Scientist: The target is a RadC family protein from Gammaproteobacteria, with this sequence: MHDWSHGQSVHLNQMGFLMSVKEMLENIDVSLCSIEECAAIYSLANRLAKYQMSNLTAFSKPDDARNYLQNAYMGFEYEIFGVIFLDNQNRILATKELFRGTIDSASIYPREVAKLALKHNAAACMFFHNHPSGAVEPSNADRKITERLKDALDLLNIRVLDHFVVGREGAVSFVERGFL

The starting design is a 93-residue minibinder: SDDDEELEEKFEAFLKAVAKDPDSVTAKGVEAAIKFLKKFKKYLKKEFAKGGGDEEDEEELKQLEEIIEDKMKLVGLFAKRNGVYDAYLKALQ

This is the structural model for those sequences.
């Protein structure tokens, strides 16, 4: 049942099983770890963050989305571009990874994003992607694809609330930078 | 309860020890972490069996089991680094 599963997630966190991914990564000096050890640490951190994201019902603070996305998507050697679909009350309806690999305008199709948004009855969405370099400054290409996606979704009255660029150094919000 | 207390934090304590000094992992710490993870896996299976067993519960259980396996792998890597891999293998049995 959904309710006991949600209550189970809260209980697991109180038991310490779901330890904060941010706390784990901040306390381990990965420069002292082997390549295999680092890979295992990042794999665990990513899996914990994705589990915690899948059990969220809503983002209650601006930093919630930023922190979960950073922890779930930092450390990859390739770019992942994704979207979180939301209802009118900013409840999470779905999270989808749209593309893996080098991101450009030919890789992300506004029509396909719109189809997914309609499938989930989304009222709003947030985009995210990571930079393998760890640097989080949005590129001109990132800004152009975001603008195209926003234009397409605006026609359907689906609000693009933000776009987060995530990496080990942090996460950048397009809204906070004035790009949206 | 006492069982709930025994279930808490054994892996978190292990990871905090790694964070302070990755060369400080002991056989006792490895055994405690693995015993906790095995006991917790049994606990999760029992709790999910009480539910209706729907598709969402089964997927959630799979995600949690994958987290447990990743935690066990991490314990094994630092046990190997610290020359106590035999404790890891014995605790897995």
């Amino acid at each position: 049942m959904h309710d006991w599963s949600h209550g189970q997630s809260v209980h697991l966190n109180q038991m310490g099983f779901l330890m904060s991914v941010k706390e784990m990564l901040e306390n381990i000096d990965v420069s002292l770890c082997s390549i295999e050890e680092c890979a295992a640490i990042y794999s665990l951190a990513n899996r914990l963050a994705k589990y915690q994201m899948s059990n969220l019902t809503a983002f209650s603070k601006p930093d919630d989305a930023r922190n979960y996305l950073q922890n779930a998507y930092m450390g990859f050697e390739y770019e992942i571009f994704g979207v979180i679909f939301l209802d009118n009350q900013n409840r999470i309806l779905a999270t989808k990874e749209l593309f893996r690999g080098t991101i450009d305008s030919a890789s992300i199709y506004p029509r396909e994003v719109a189809k997914l948004a309609l499938k989930h009855n989304a009222a709003a969405c947030m985009f995210f992607h990571n930079h393998p370099s760890g640097a989080v400054e949005p590129s001109n290409a990132d800004r152009k694809i975001t603008e195209r996606l926003k234009d397409a979704l605006d026609l359907l009255n689906i609000r693009v609330l933000d776009h987060f660029v995530v990496g080990r150094e942090g996460a950048v919000s397009f809204v906070e930078r004035g790009f949206l | 309860s006492d069982d709930d207390e025994e279930l808490e934090e054994k892996f978190e304590a292990f990871l905090k020890a790694v964070a302070k000094d990755p060369d400080s992992v002991t056989a006792k710490g490895v055994e405690a972490a693995i015993k906790f993870l095995k006991k917790f896996k049994k606990y999760l299976k029992k709790e999910f069996a009480k539910g209706g067993g729907d598709e969402e519960d089964e997927e959630e259980l799979k995600q949690l089991e994958e987290i447990i396996e990743d935690k066990m792998k991490l314990v094994g890597l630092f046990a190997k680094r610290n020359g106590v891999y035999d404790a890891y293998l014995k605790a897995l049995q």

Where does it sit?

Colleague: On a mostly helical surface near the target's N terminus, where greasy residues such as Phe17 and Leu44 lie alongside charged Glu37 and Arg47. All three binder helices reach it. The structures are predictions, and every effect on binding is a computational judgment of the modelled interface, not a measurement.

Scientist: What happens with Leu7 to Val and Arg81 to Gly?

Colleague: Leu7, in the first helix, rests on target Met15. Arg81, in the third, forms a salt bridge with target Glu37 and a hydrogen bond to the backbone of Leu32. Computed binding goes down sharply, and no reliable pose emerges. Glycine cannot make those bonds and tends to loosen helices, so it is the likelier cause.

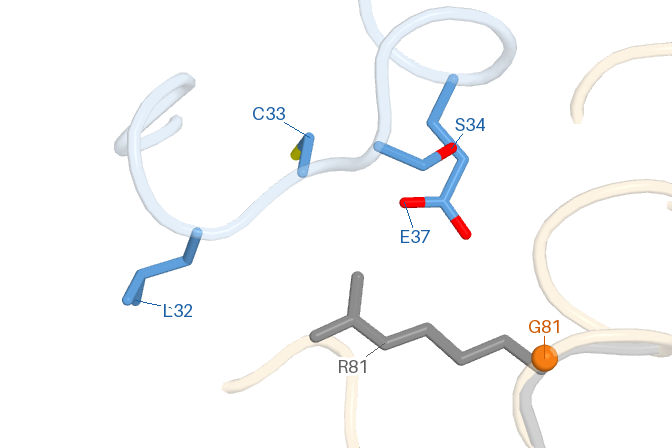
Arg81 to Gly, overlaid on the earlier pose near target Leu32 and Glu37, with the old side chain gray, the new one orange and target residues blue. Throughout, dashed lines are the polar contacts of just the one model drawn; the discussion ignores those that don't recur across predictions.

Scientist: And Glu47 to Ile with Ile67 to Thr?

Colleague: Glu47, in the second helix, grazes target Trp4 and Gln8. Ile67, in the third, nestles among target Phe17, Arg47, Leu48 and Tyr51. The design comes out far behind in the prediction, with its placement uncertain. Smaller, polar threonine probably suits that greasy hollow poorly.

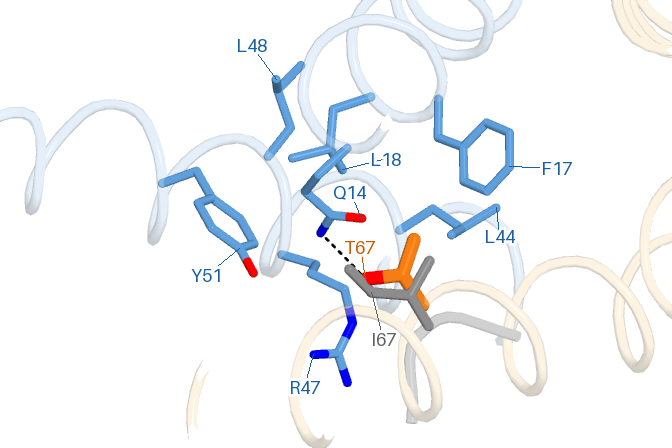
Ile67 to Thr, with target Phe17, Arg47, Leu48 and Tyr51.

Scientist: How about Glu8 to Arg, Glu47 to Asp and Glu56 to Gln?

Colleague: Glu8 lies against target Met15, while Glu47 and Glu56 only brush the target's N-terminal stretch. The predicted effect is neutral, so the start remains the current lead. Arg8 meets target Trp4 and Asp47 meets Val10, but binder Ile67 and Leu74 lose some packing, perhaps an even trade.

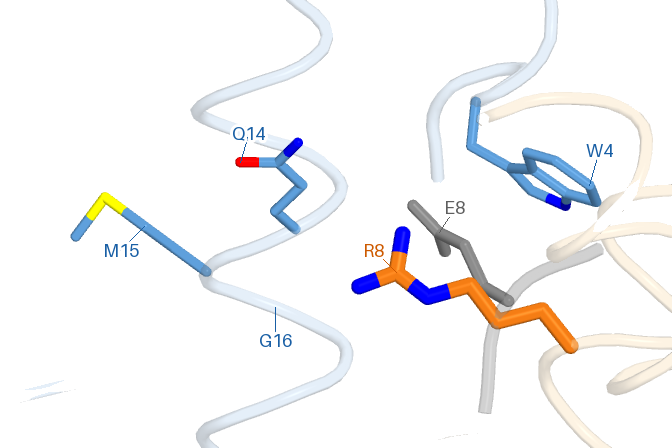
Glu8 to Arg, near target Trp4 and Met15.

Scientist: What about Leu7 to Asp and Glu59 to Lys?

Colleague: Leu7 has its contact with target Met15, and Glu59, in the third helix, has no lasting partner. Computed binding goes up, making this the current lead. Neither new residue holds the target, but the binder shifts, bringing its Glu8, Glu12 and Leu15 onto target Phe17, Met24 and Leu25 respectively. The benefit seems indirect, and could come from either change.

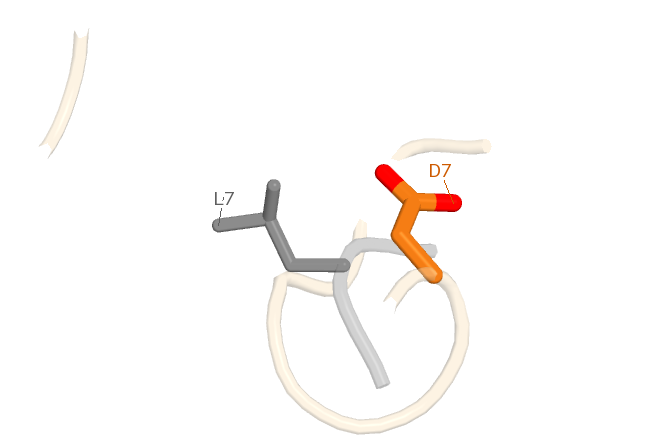
Leu7 to Asp, with the old binder overlaid on the new pose and no target residue close enough to draw.

Scientist: From there, what do Glu8 to Phe, Val18 to Phe and Glu60 to Ile do?

Colleague: Glu8 touches target Phe17, Val18 touches target Ile28, and Glu60 hydrogen-bonds to target His11 and Tyr51. The predicted effect is strongly negative. In a shifted pose, Phe8 makes only glancing contact and Phe18 adds target Met24. Ile60 still leans on target Tyr51 but cannot make those hydrogen bonds, a plausible cost.

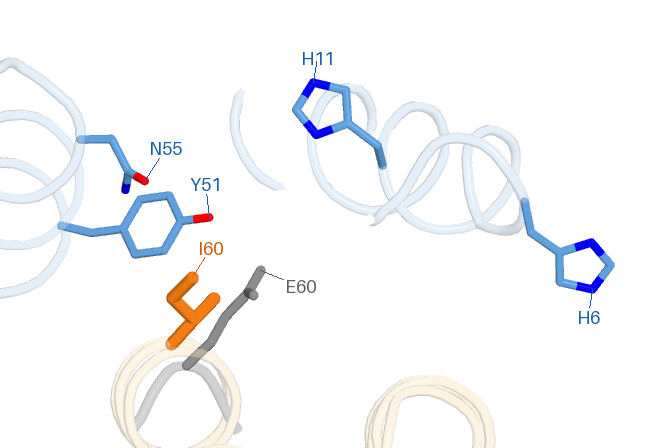
Glu60 to Ile, beside target His11, Tyr51 and Asn55.

Scientist: Suppose we take Glu12 to Ala and Phe78 to Leu?

Colleague: Glu12 rests on target Met24, and Phe78, late in the third helix, covers target Cys33 and Glu37. That pair comes out well behind in the prediction. Ala12 loses contact, Leu78 hardly reaches target Glu37, and the binder moves. Both may be too small.

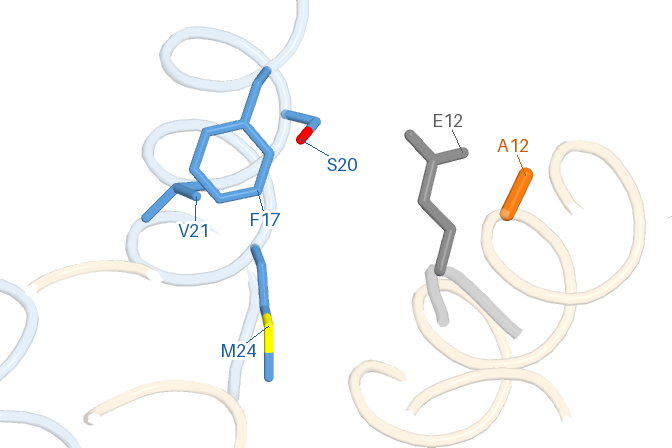
Glu12 to Ala, near target Ser20, Val21 and Met24.

Scientist: And Phe11 to Tyr with Ala19 to Thr?

Colleague: These first-helix residues touch target Val21 and Ile28 respectively. Computed binding holds about level, and the current lead stays. As the pose shifts, Tyr11 only skims target Ser20, while Thr19 spreads over Met24, Asn27 and Ile28. Gains and losses may cancel.

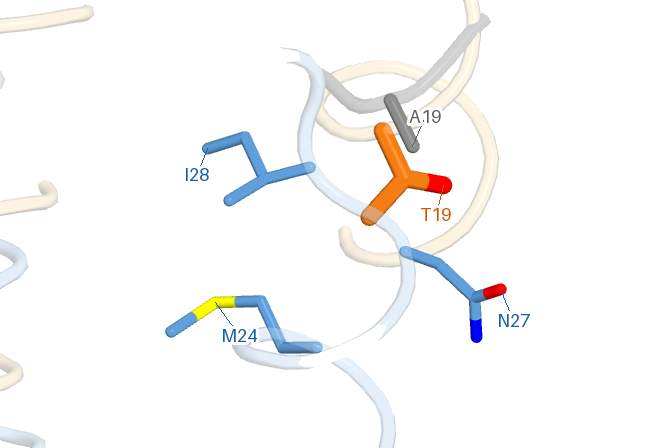
Ala19 to Thr by target Met24, Asn27 and Ile28, with the old binder overlaid on the new pose.

Scientist: What if Phe78 to Leu comes with Glu9 to Lys?

Colleague: Glu9 has no regular partner, while Phe78 covers target Cys33 and Glu37. Computed binding drops steeply. Lys9 stays free, and Leu78 again falls short in a shifted pose. Both designs with that leucine fare similarly, which suggests the aromatic ring matters.

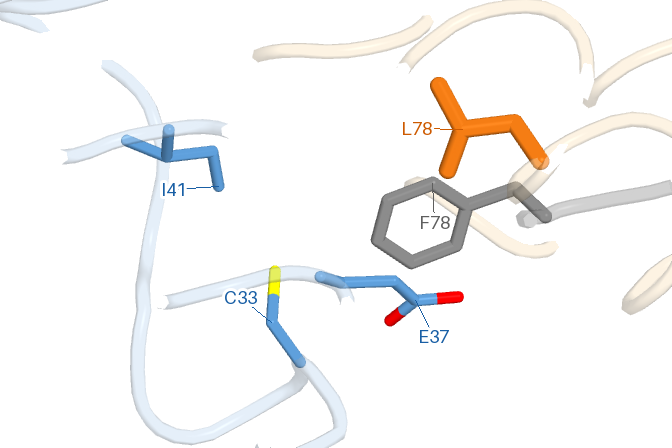
Phe78 to Leu, with target Cys33, Glu37 and Ile41.

Scientist: How do Glu12 to Tyr, Glu66 to Trp and Ile67 to Tyr fare?

Colleague: Glu12 touches target Met24, Glu66 forms a salt bridge with target Arg47, and Ile67 sits against target Arg47, Leu48 and Tyr51. The predicted effect is heavily negative, with no trustworthy pose. The salt bridge is no longer possible, and the large rings may crowd the interface.

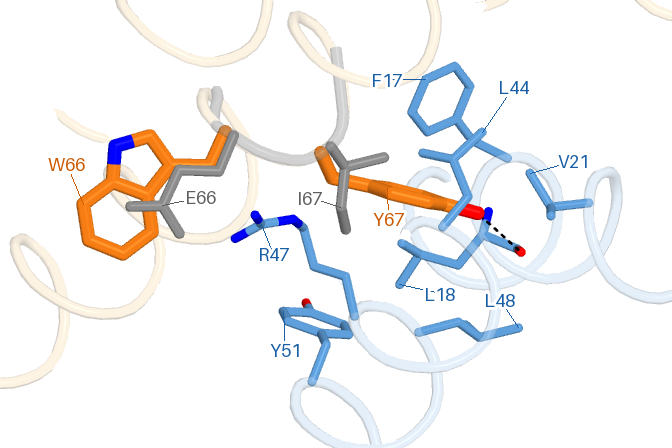
Ile67 to Tyr and Glu66 to Trp, near target Arg47, Leu48 and Tyr51.

Scientist: What about Glu8 to His and Leu74 to Tyr?

Colleague: Glu8 lies on target Phe17, and Leu74, in the third helix, on target Ala40 and Ile41. This comes out behind in the prediction. His8 just grazes target Met15, and Tyr74 keeps only Ile41. The altered pose also puts binder Glu12 near target Glu23, where like charges may repel.

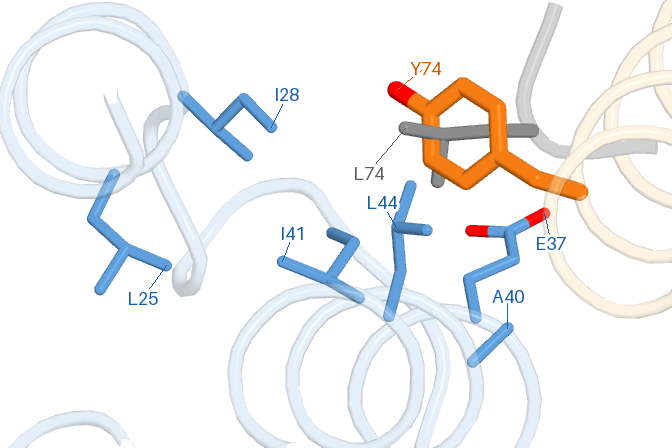
Leu74 to Tyr, beside target Ala40 and Ile41.

Scientist: And Glu12 to His with Leu15 to Val?

Colleague: Glu12 touches target Met24, while Leu15 fits against target Val21, Met24 and Leu25. Computed binding goes down a long way. The binder shifts, His12 meets target Ser20, and Val15 retains only Met24. Valine probably lacks the reach for this hydrophobic patch, and it is less comfortable in a helix.

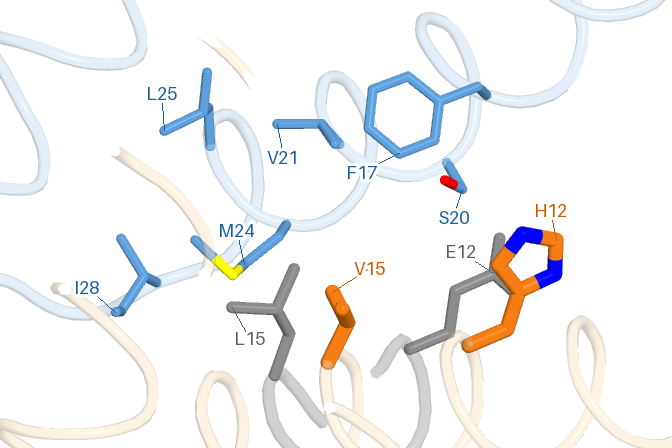
Leu15 to Val and Glu12 to His, with target Ser20, Val21, Met24 and Leu25.

Scientist: What does swapping charges do, Glu31 to Lys and Lys50 to Glu?

Colleague: Both are in the second helix, without lasting target contacts. The predicted effect is negligible, and the current lead stands. The replacements stay clear too, and the net charge is the same, which probably explains it.

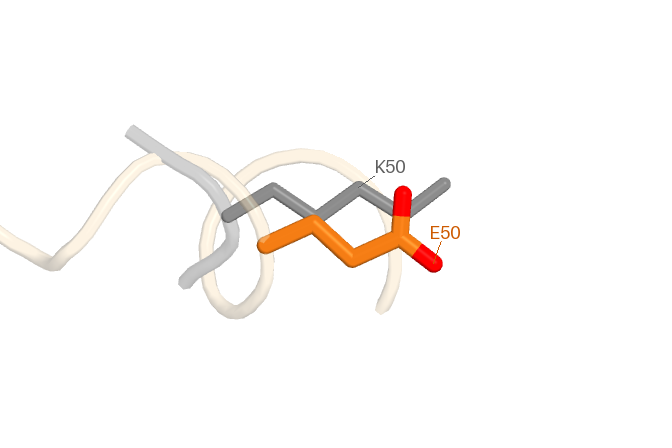
Lys50 to Glu, with no target residue near enough to draw.

Scientist: How about Glu8 to Tyr, Glu60 to Val and Phe78 to Asn?

Colleague: Glu8 touches target Phe17, Glu60 bonds to target His11 and Tyr51, and Phe78 covers target Cys33 and Glu37. The design lands far behind in the prediction and finds no dependable pose. Losing either the hydrogen bonds or the ring could be responsible.

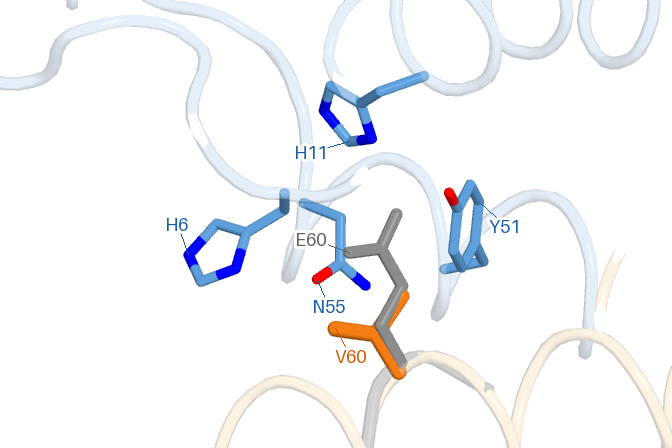
Glu60 to Val, overlaid on the earlier pose near target His11, Tyr51 and Asn55.

Scientist: And Glu12 to Ala with Lys39 to Ala and Gly53 to Asp?

Colleague: Only Glu12 has a steady partner, target Met24. Lys39 is in the second helix and Gly53 in a loop. Computed binding goes down. None of the replacements engages the target, and binder Leu15 slips off target Leu25. Glu12 may help hold this pose, though the other changes could affect the fold.

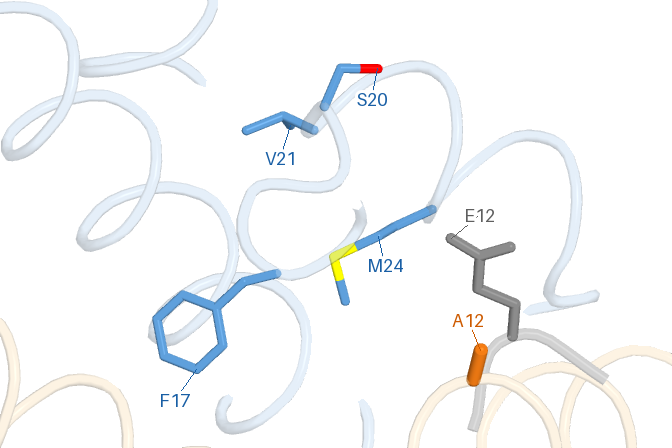
Glu12 to Ala, with target Phe17, Val21 and Met24.

Scientist: What about Glu47 to Ala, Glu60 to Ile and Gln63 to Met?

Colleague: Glu47 rests on target Val10. Glu60 and Gln63 both lie against target Tyr51, with Glu60 hydrogen-bonding to it and to His11, and Gln63 to target Asn55. The predicted effect is severely negative, and the placement is unreliable. That polar edge probably needs bonds that greasy side chains cannot supply.

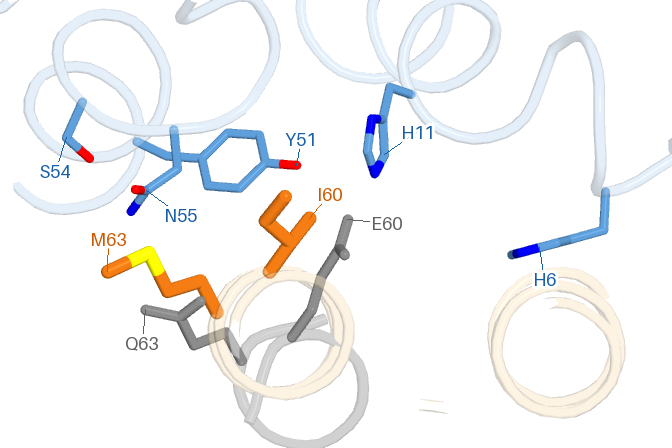
Glu60 to Ile and Gln63 to Met, by target His11, Tyr51 and Asn55.

Scientist: And Asp3 to Glu, Glu9 to Lys and Lys71 to Leu?

Colleague: Only Lys71, in the third helix, has a regular contact, with target Leu44. This design comes out ahead in the prediction and becomes the current lead. Leu71 reaches both target Phe17 and Leu44, and binder Phe11 joins it on Phe17, while Glu3 and Lys9 stay free. Removing a charge from a greasy patch is the likeliest reason, although that change is never tried alone.

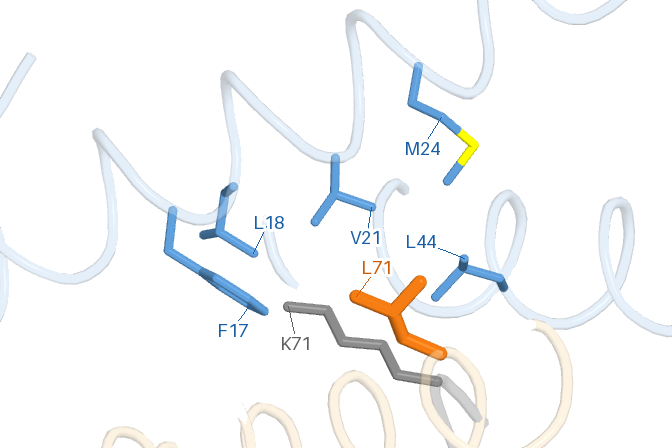
Lys71 to Leu, with target Phe17 and Leu44.

Scientist: Building on that, what do Tyr43 to Arg, Ile67 to Trp and Asp70 to Tyr give?

Colleague: Tyr43 hydrogen-bonds to target Asn13, and Ile67 sits among target Leu18, Arg47, Leu48 and Tyr51. Asp70 bonds to target Ser43 and forms a salt bridge with Arg47. Computed binding falls. Trp67 gains target Val21 and Leu44 but loses Tyr51, and Arg43 lets go. Tyr70 hydrogen-bonds to target Arg47 without pairing its charge. The added packing apparently cannot offset the lost polar contacts.

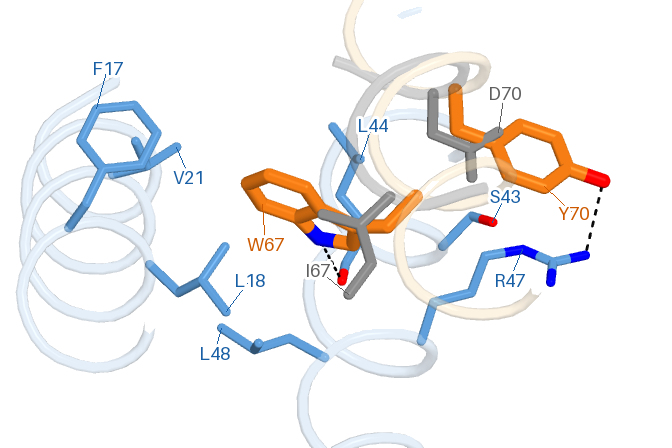
Ile67 to Trp and Asp70 to Tyr, near target Ser43, Leu44, Arg47 and Leu48.

Scientist: And Glu60 to Asp, Ile67 to Ala and Leu71 to Met?

Colleague: Glu60 now bonds to target Gln14 and Tyr51, Ile67 fills its hollow, and Leu71 touches target Phe17 and Leu44. The predicted effect is negative. Asp60 bonds to target Asn55 instead, Met71 trades target Phe17 for Val21 and Met24, and Ala67 scarcely reaches anything. The underfilled hollow is a likely cause.

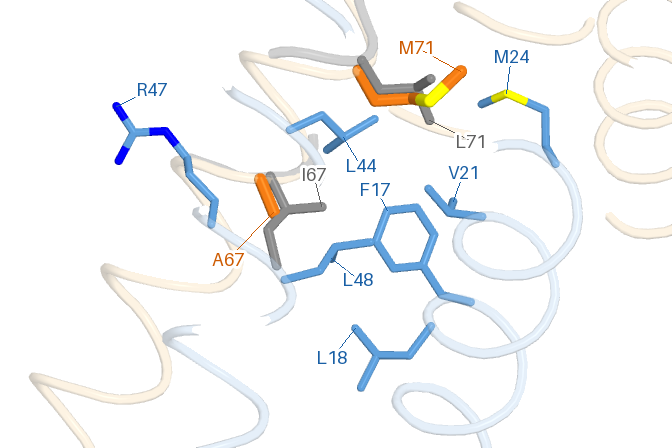
Ile67 to Ala and Leu71 to Met, with target Phe17, Val21, Leu44 and Leu48.

Scientist: Which design is best overall?

Colleague: The one carrying Asp3 to Glu, Leu7 to Asp, Glu9 to Lys, Glu59 to Lys and Lys71 to Leu. It comes out far ahead of the start in the prediction, with a confidently modelled interface. Its sequence is: SDEDEEDEKKFEAFLKAVAKDPDSVTAKGVEAAIKFLKKFKKYLKKEFAKGGGDEEDEKELKQLEEIIEDLMKLVGLFAKRNGVYDAYLKALQ

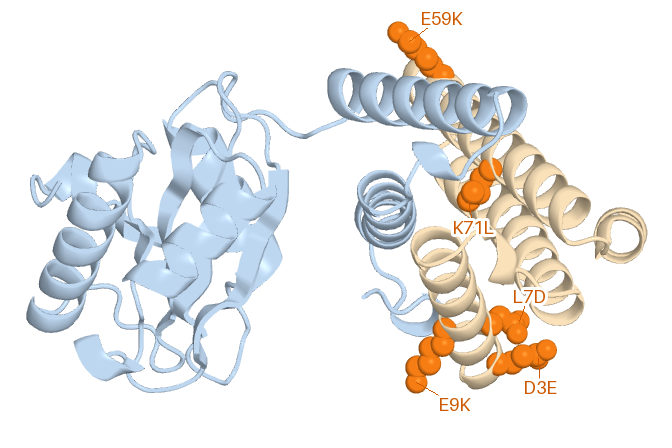
The final complex, with the target pale blue, the binder pale orange and side chains that differ from the start as orange spheres.

Scientist: So what does this target want from a binder?

Colleague: The predictions favor a greasy center with polar partners around it, though the changes come in groups, so each position's role is inferred. The binder's third helix carries much of the interface: medium-sized hydrophobic side chains at 67, 71 and 74 cover target Leu48, Phe17, Leu44 and Ile41, and an aromatic ring at 78 covers Cys33. From the other helices, Phe11, Phe36 and Phe40 gather on target Phe17, and Leu15 lies on Val21 and Met24.

Around that center, the predictions favor binder Glu60 and Gln63 hydrogen-bonding near target Tyr51 and Asn55, acids at 66 and 70 facing target Arg47, and Arg81 facing target Glu37. They weigh against making those polar residues greasy, shrinking binder positions 15, 67 or 78, and putting bulky rings at 67 or 74.